# Reading the interface of a minibinder against a FaeA-like protein

The target was a FaeA-like family protein from Enterobacterales, possibly a single domain of it.

Target sequence: MENRKNSTQPSQTDQVFNVISKLCTVQEMQMAPPPESWPSTRDVAEQCDFTIYKARYLLLKLTDSGLVMVTPSPVKNSLRWYK

The starting design was a minibinder of 94 residues: SLYEKYVELFIEKAKEVKEKYGLSSEFDKELEEATENGSPETLKSFLLMNVIDKHVEDNGVEKPEDPDNLPEGAEDIKKLIDKIMDEIEKALSQ

A model of the two together, with the target as the first chain:
């Protein structure tokens, strides 16, 4: 029964959002890149040191909140995510 | 509302899954967070993540790169979770 985090530590969702923001910023200094270059679920999982299933869940949670976009179908054999 | 009924049924099934796979008490808090505004796709992913992570941890299997590729031994887990989500939708259709 611990509730937690006291709001002073980044949540795992915040960690994922920070990672996707960083990956997108490095890829586009001027305008949005094509979807083929957007981060994959694996890119996020590796940067956060999460399983792919955890990264997928947290990315979907961010998408439900409108903070992240996802390609409607796989691009280069994977869904792609963008801030 | 229909979403509230969906969530009530989902929580019942999720607690059965917790008991079946021995998920920790942290699951209960995470379940509350997931059901605040999670879509059905997100709720399914929440269950899948928790059970597959437990399976991988308990059996030491290698995690695949793509979510469409299941870890060894996890196909029955995916089938069970798919069935649970179908049962919820079927119950709401009546």
């Amino acid at each position: 029964m611990e509730n937690r985090k006291n709001s002073t530590q980044p949540s795992q969702t915040d960690q994922v959002f920070n990672v996707i923001s960083k990956l997108c910023t490095v890829q586009e200094m001027q305008m949005a890149p094509p979807p083929e270059s957007w981060p994959s679920t694996r890119d996020v999982a590796e940067q956060c040191d999460f399983t792919i299933y955890k990264a997928r869940y947290l990315l979907l949670k961010l998408t439900d909140s409108g903070l992240v976009m996802v390609t409607p179908s796989p691009v280069k054999n994977s869904l792609r995510w963008y801030k | 509302s229909l979403y509230e009924k969906y969530v009530e049924l989902f929580i019942e099934k999720a607690k059965e899954v917790k008991e079946k796979y021995g998920l920790s008490s942290e699951f209960d808090k995470e379940l509350e967070e997931a059901t605040e505004n999670g879509s059905p796709e997100t709720l399914k992913s929440f269950l899948l993540m928790n059970v597959i992570d437990k399976h991988v941890e308990d059996n030491g299997v290698e995690k695949p790169e793509d979510p469409d590729n299941l870890p060894e031994g996890a196909e029955d887990i995916k089938k069970l979770i798919d069935k649970i989500m179908d049962e919820i939708e079927k119950a709401l259709s009546q």

The site on the target was mostly helical. It included the aromatic residues Y53 and Y57, aliphatic I52 and L60, basic R42, K54, R56 and K61, and acidic D64, with loops alongside.

All structures and binding effects here were model predictions, and experiments might show something different. Each step altered the best design so far, called the baseline, and was compared with it.

## 1. Position 45

The first change was S to L at position 45, in binder helix 3, where serine lay against target Y57. In predicted binding, the advantage went to the baseline. The variant could not be placed reliably on the target, perhaps because leucine needed more room than was available.

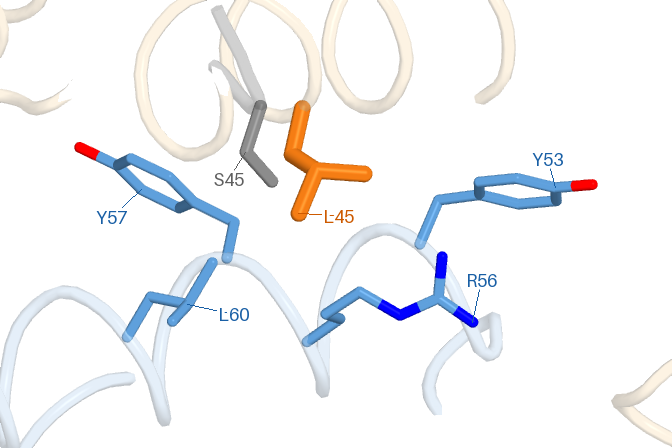
S to L at position 45 near target Y53, R56, Y57 and L60, with the old side chain gray, the new one orange and target residues blue. In every panel, a dashed line is a polar contact in that particular model; the discussion ignores those that don't recur across predictions.

## 2. Positions 45 and 66

This step paired S to L at position 45 with D to T at position 66. Binder S45 touched target Y57, while D66, in a loop, grazed target I52, Y53 and N77. Together the changes lowered predicted affinity. No dependable bound structure emerged, and threonine evidently did not rescue the leucine variant.

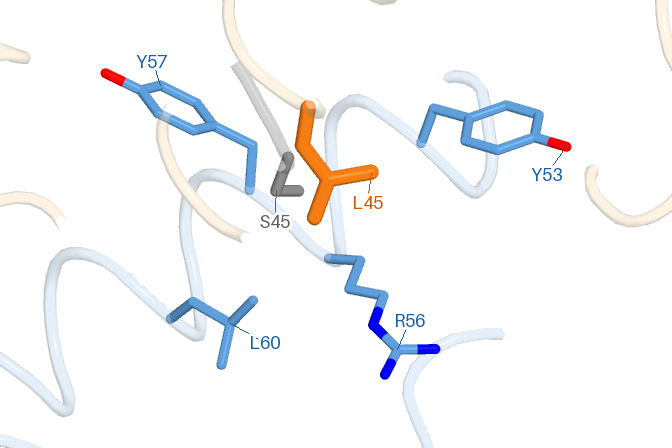
S to L at position 45, with target Y53, R56, Y57 and L60.

## 3. Position 38

G to N at position 38 altered a loop residue that just reached target D64. The modelled hold on the target stayed about as it was, and the baseline was kept. Asparagine brushed target K61 and D64, and binder E33 gained a salt bridge to target R4, without evident benefit.

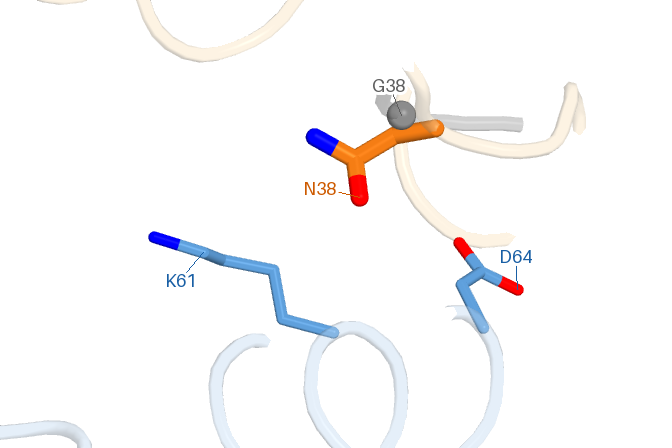
G to N at position 38, with target K61 and D64.

## 4. Position 46

F to K at position 46 replaced a ring in helix 3 that rested on target Y57. The binder showed a large loss in predicted affinity, and its placement became uncertain. A flexible, charged lysine was probably a poor substitute for a flat, nonpolar surface against tyrosine.

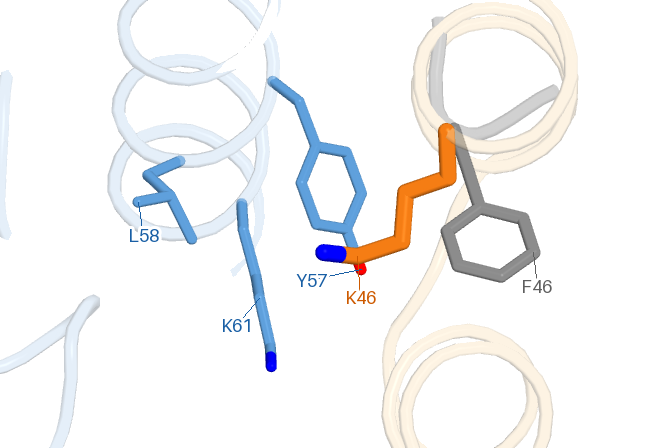
F to K at position 46, overlaid on the earlier pose, with target Y57, L58 and K61.

## 5. Position 34

A to Y at position 34 enlarged a helix 2 residue in faint contact with target Y57. In the model, this seemed to strongly disfavor complex formation. No trustworthy pose was found, but the added ring may have crowded the packing around that target tyrosine.

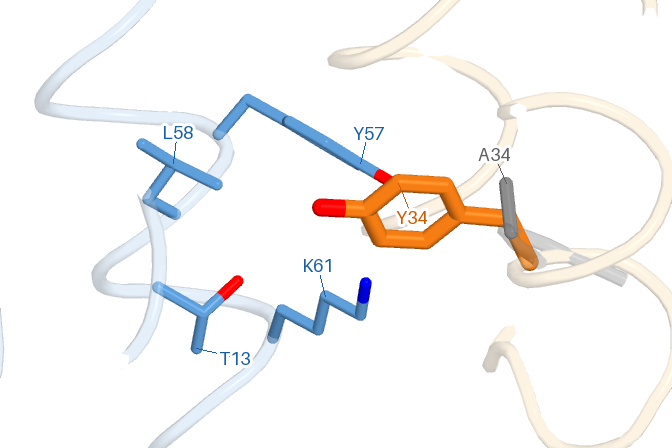
A to Y at position 34, overlaid on the earlier pose, with target T13, Y57, L58 and K61.

## 6. Position 68

D to E at position 68 lengthened a loop residue that had no consistent contact with the target. The predicted advantage went to the variant, which became the baseline. Glutamate kept the negative charge and likewise found no lasting partner, so the contacts did not explain the gain.

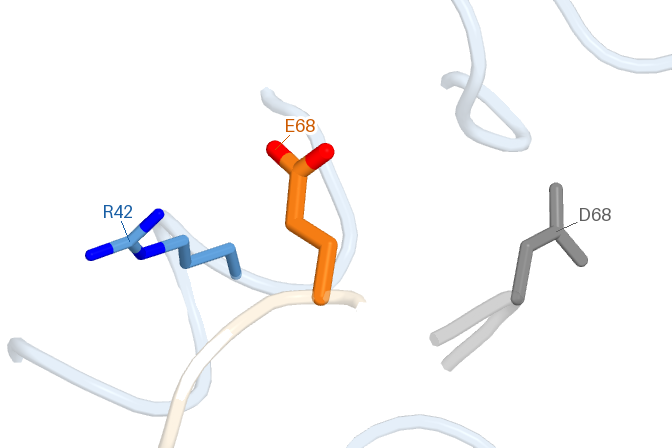
D to E at position 68, with the old binder overlaid on the new pose and target R42 drawn.

## 7. Position 46

F to M at position 46 exchanged the ring against target Y57 for a flexible, nonpolar chain. This lowered computed affinity. Methionine still met target Y57, and binder P71 gained contact with target Y53. Nonpolar character apparently preserved the contact, while the broader aromatic face may have fitted better.

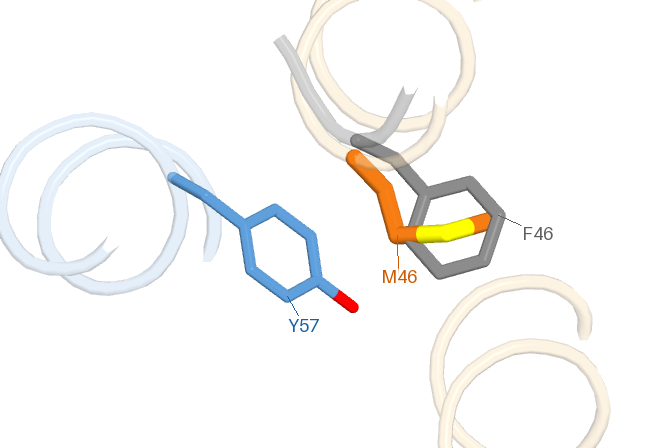
F to M at position 46, with target Y57.

## 8. Position 45

S to I at position 45 put a branched side chain where serine adjoined target Y57. It left the predicted hold much looser, with no reliable bound arrangement. As with leucine, bulk was a plausible cause, and branching close to the backbone may have made it harder to accommodate.

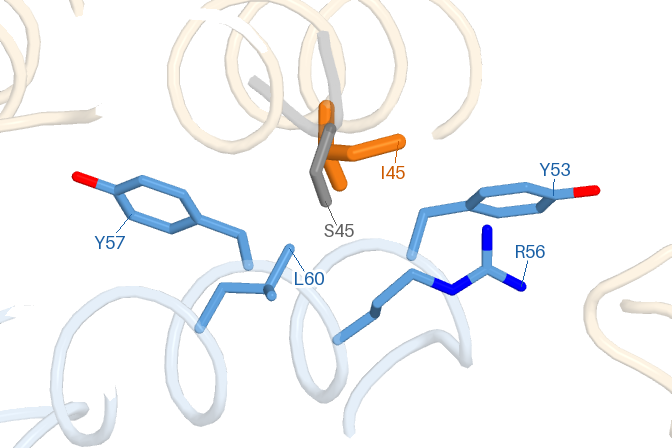
S to I at position 45, with target Y53, R56, Y57 and L60.

## 9. Position 42

The change was T to Y at position 42, in helix 3. Threonine nestled against target Y57, L60 and K61 and hydrogen-bonded to target D64. Afterward the binder showed a large loss in expected affinity and could not be positioned with confidence. Tyrosine also carries a hydroxyl, but its ring probably held that group too far out to serve the same role.

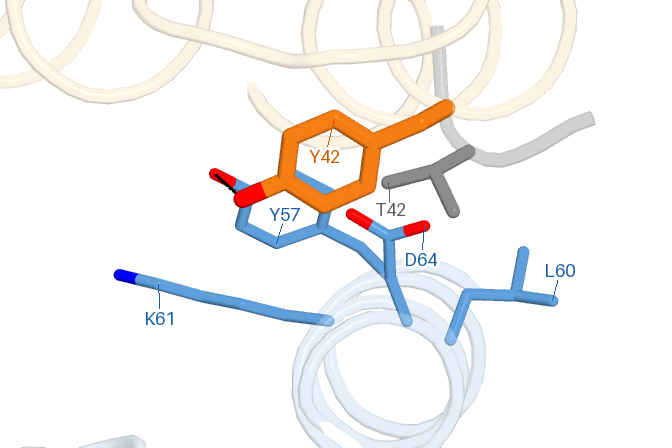
T to Y at position 42, with target Y57, L60, K61 and D64.

## 10. Position 46

F to H at position 46 swapped the phenyl ring on target Y57 for a smaller, more polar ring. This seemed to strongly disfavor the modelled complex, whose geometry was left unresolved. Taken with lysine and methionine, histidine suggested that the position needed a nonpolar surface first, and preferably a broad one.

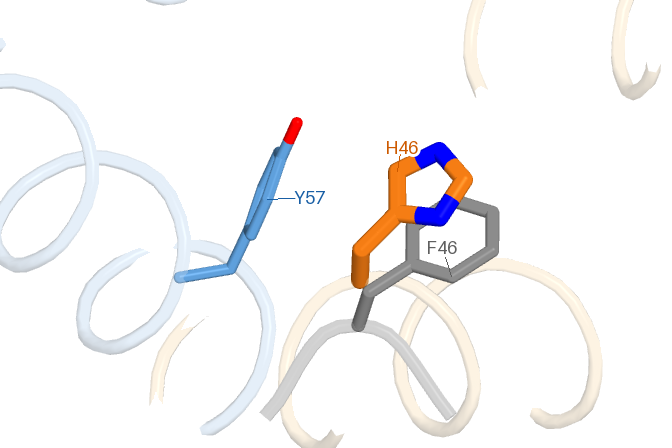
F to H at position 46, with target Y57.

## 11. Positions 38 and 39

G to P at position 38 came with S to F at position 39. Glycine skimmed target D64, while serine made hydrogen bonds to it, including one through the backbone. Predicted binding favored the baseline by a wide margin, and the variant had no credible pose. Losing the hydroxyl or stiffening the loop could have been responsible, but the two effects were not separated.

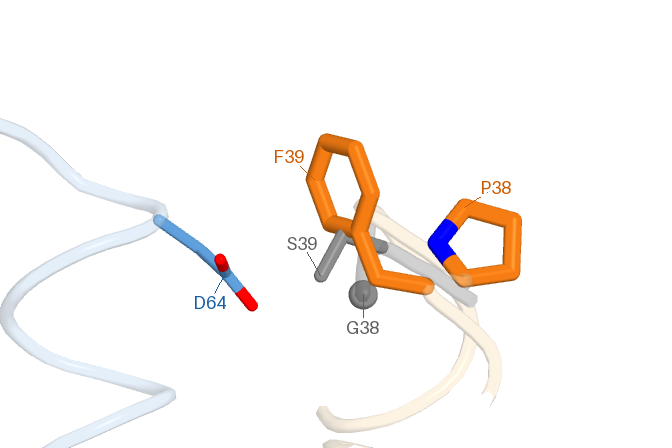
G to P at position 38 and S to F at position 39, with target D64.

## 12. Position 38

G to K at position 38 added a positive charge where glycine lightly touched target D64. The change lowered predicted affinity. Yet lysine lay against target K61 and D64, and binder P71 gained contact with target Y53. Since neutral asparagine had been tolerated, repulsion from target K61 may have outweighed the added packing.

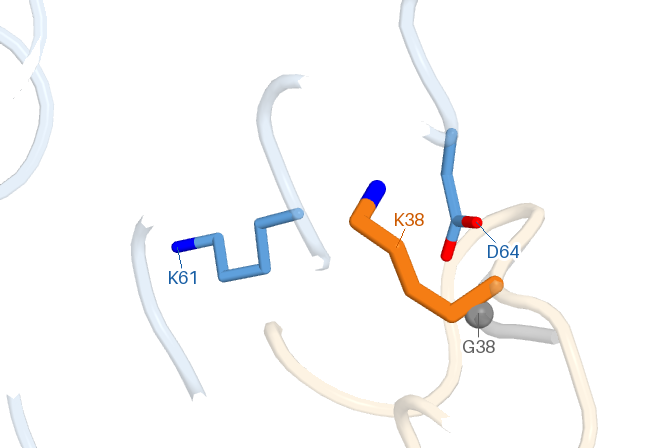
G to K at position 38, with target K61 and D64.

## 13. Position 63

K to E at position 63 reversed a charge in a binder loop. Lysine had touched target T51 in the starting design but had no stable partner in the baseline. The change left the modelled hold much tighter and was carried forward.

Glutamate settled against target T51 and I52 and hydrogen-bonded to the latter's backbone. Binder P64 also reached target I52, binder E65 gained a backbone hydrogen bond with target R42, and binder P71 met target Y53. A salt bridge from binder E33 to target K61 was lost. A carboxylate can accept a hydrogen bond from a backbone amide, as a lysine side chain cannot, and this probably helped anchor the loop.

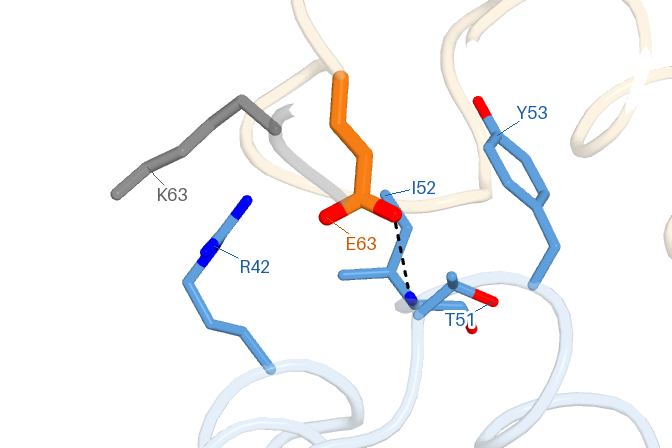
K to E at position 63, with the old binder overlaid on the new pose, near target R42, T51, I52 and Y53.

## 14. Position 69

N to E at position 69 altered a loop residue whose backbone hydrogen-bonded to target Y53. The binder showed rough parity in predicted affinity, so asparagine stayed. The bond persisted, and binder E68 gained contact with target R56. An interaction made through the backbone presumably depended little on the side chain.

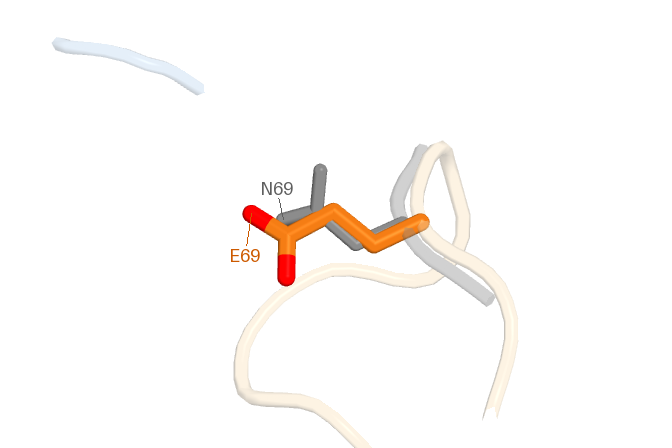
N to E at position 69, with no target residue near enough to be drawn.

## 15. Positions 66 and 67

D to S at position 66 accompanied P to A at position 67. Aspartate touched and hydrogen-bonded to target S78, while proline rested on target T41, I52, Y53 and R56. In the model the pair seemed to favor complex formation, and both entered the baseline.

Serine now contacted target N77 and hydrogen-bonded to its backbone. Alanine kept the proline's partners except target T41, and binder E65 no longer leaned on target R42. The smaller residues may have let the loop seat itself better, though neither could be credited alone.

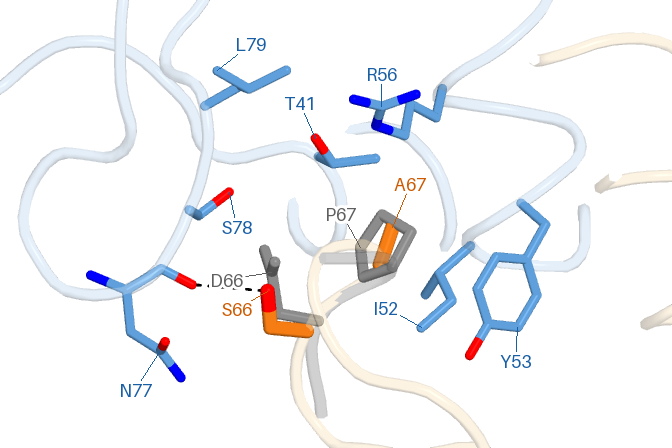
D to S at position 66 and P to A at position 67, with target I52, Y53, R56, N77 and S78 among the residues drawn.

## 16. Positions 45 and 68

S to D at position 45 was combined with E to Q at position 68. Serine sat against target Y57, while glutamate by now formed a salt bridge with target R56 and touched target L79. The predicted advantage went heavily to the baseline.

Aspartate contacted target Y57 and took up a salt bridge with target R56, whereas glutamine only grazed target P74 and N77. Binder A34 and T42 lost their packing on target Y57, and binder S39 lost its backbone hydrogen bond to target D64. The new charge pairing may have shifted the binder, but the loss could not be assigned to either change alone.

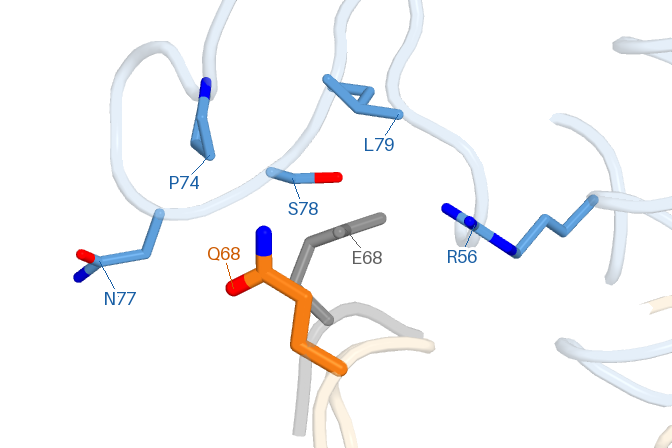
E to Q at position 68, with target R56, P74, N77, S78 and L79.

## The final design and what the target favored

The best design came from step 15 and was predicted to bind far better than the start, with a confidently modelled interface. Its new residues were E63, S66, A67 and E68.

Final sequence: SLYEKYVELFIEKAKEVKEKYGLSSEFDKELEEATENGSPETLKSFLLMNVIDKHVEDNGVEEPESAENLPEGAEDIKKLIDKIMDEIEKALSQ

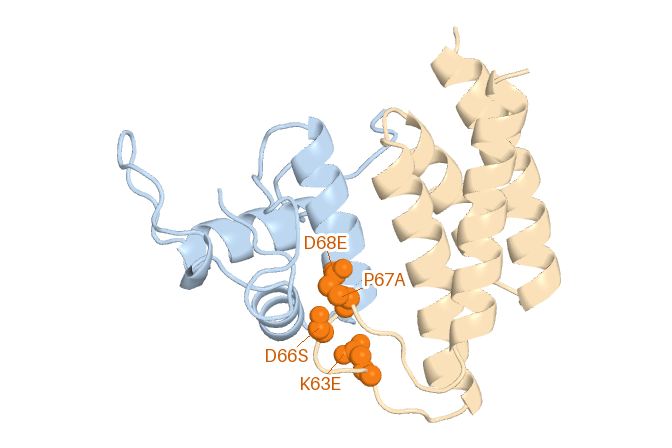
The final complex, with the target pale blue, the binder pale orange and side chains that differ from the start as orange spheres.

The predictions favored a close fit around target Y57, with small side chains at binder positions 34 and 45, threonine at 42 and a nonpolar ring at 46. Binder S39 and T42 supplied hydrogen bonds to target D64. Binder M49, I52 and P71 covered target Y53, and binder D53 bonded to target T51, although these four were never varied.

All the predicted gains came from the binder loop after helix 3. There the model favored glutamate at 63, against the backbone of target I52, and glutamate at 68, which eventually paired with target R56. It also favored serine and alanine together at 66 and 67.

The predictions argued against bulk at binder positions 34, 42 and 45, polar or flexible replacements at 46, and lysine at 38. They also disfavored proline at 38 paired with phenylalanine at 39, and aspartate at 45 paired with glutamine at 68.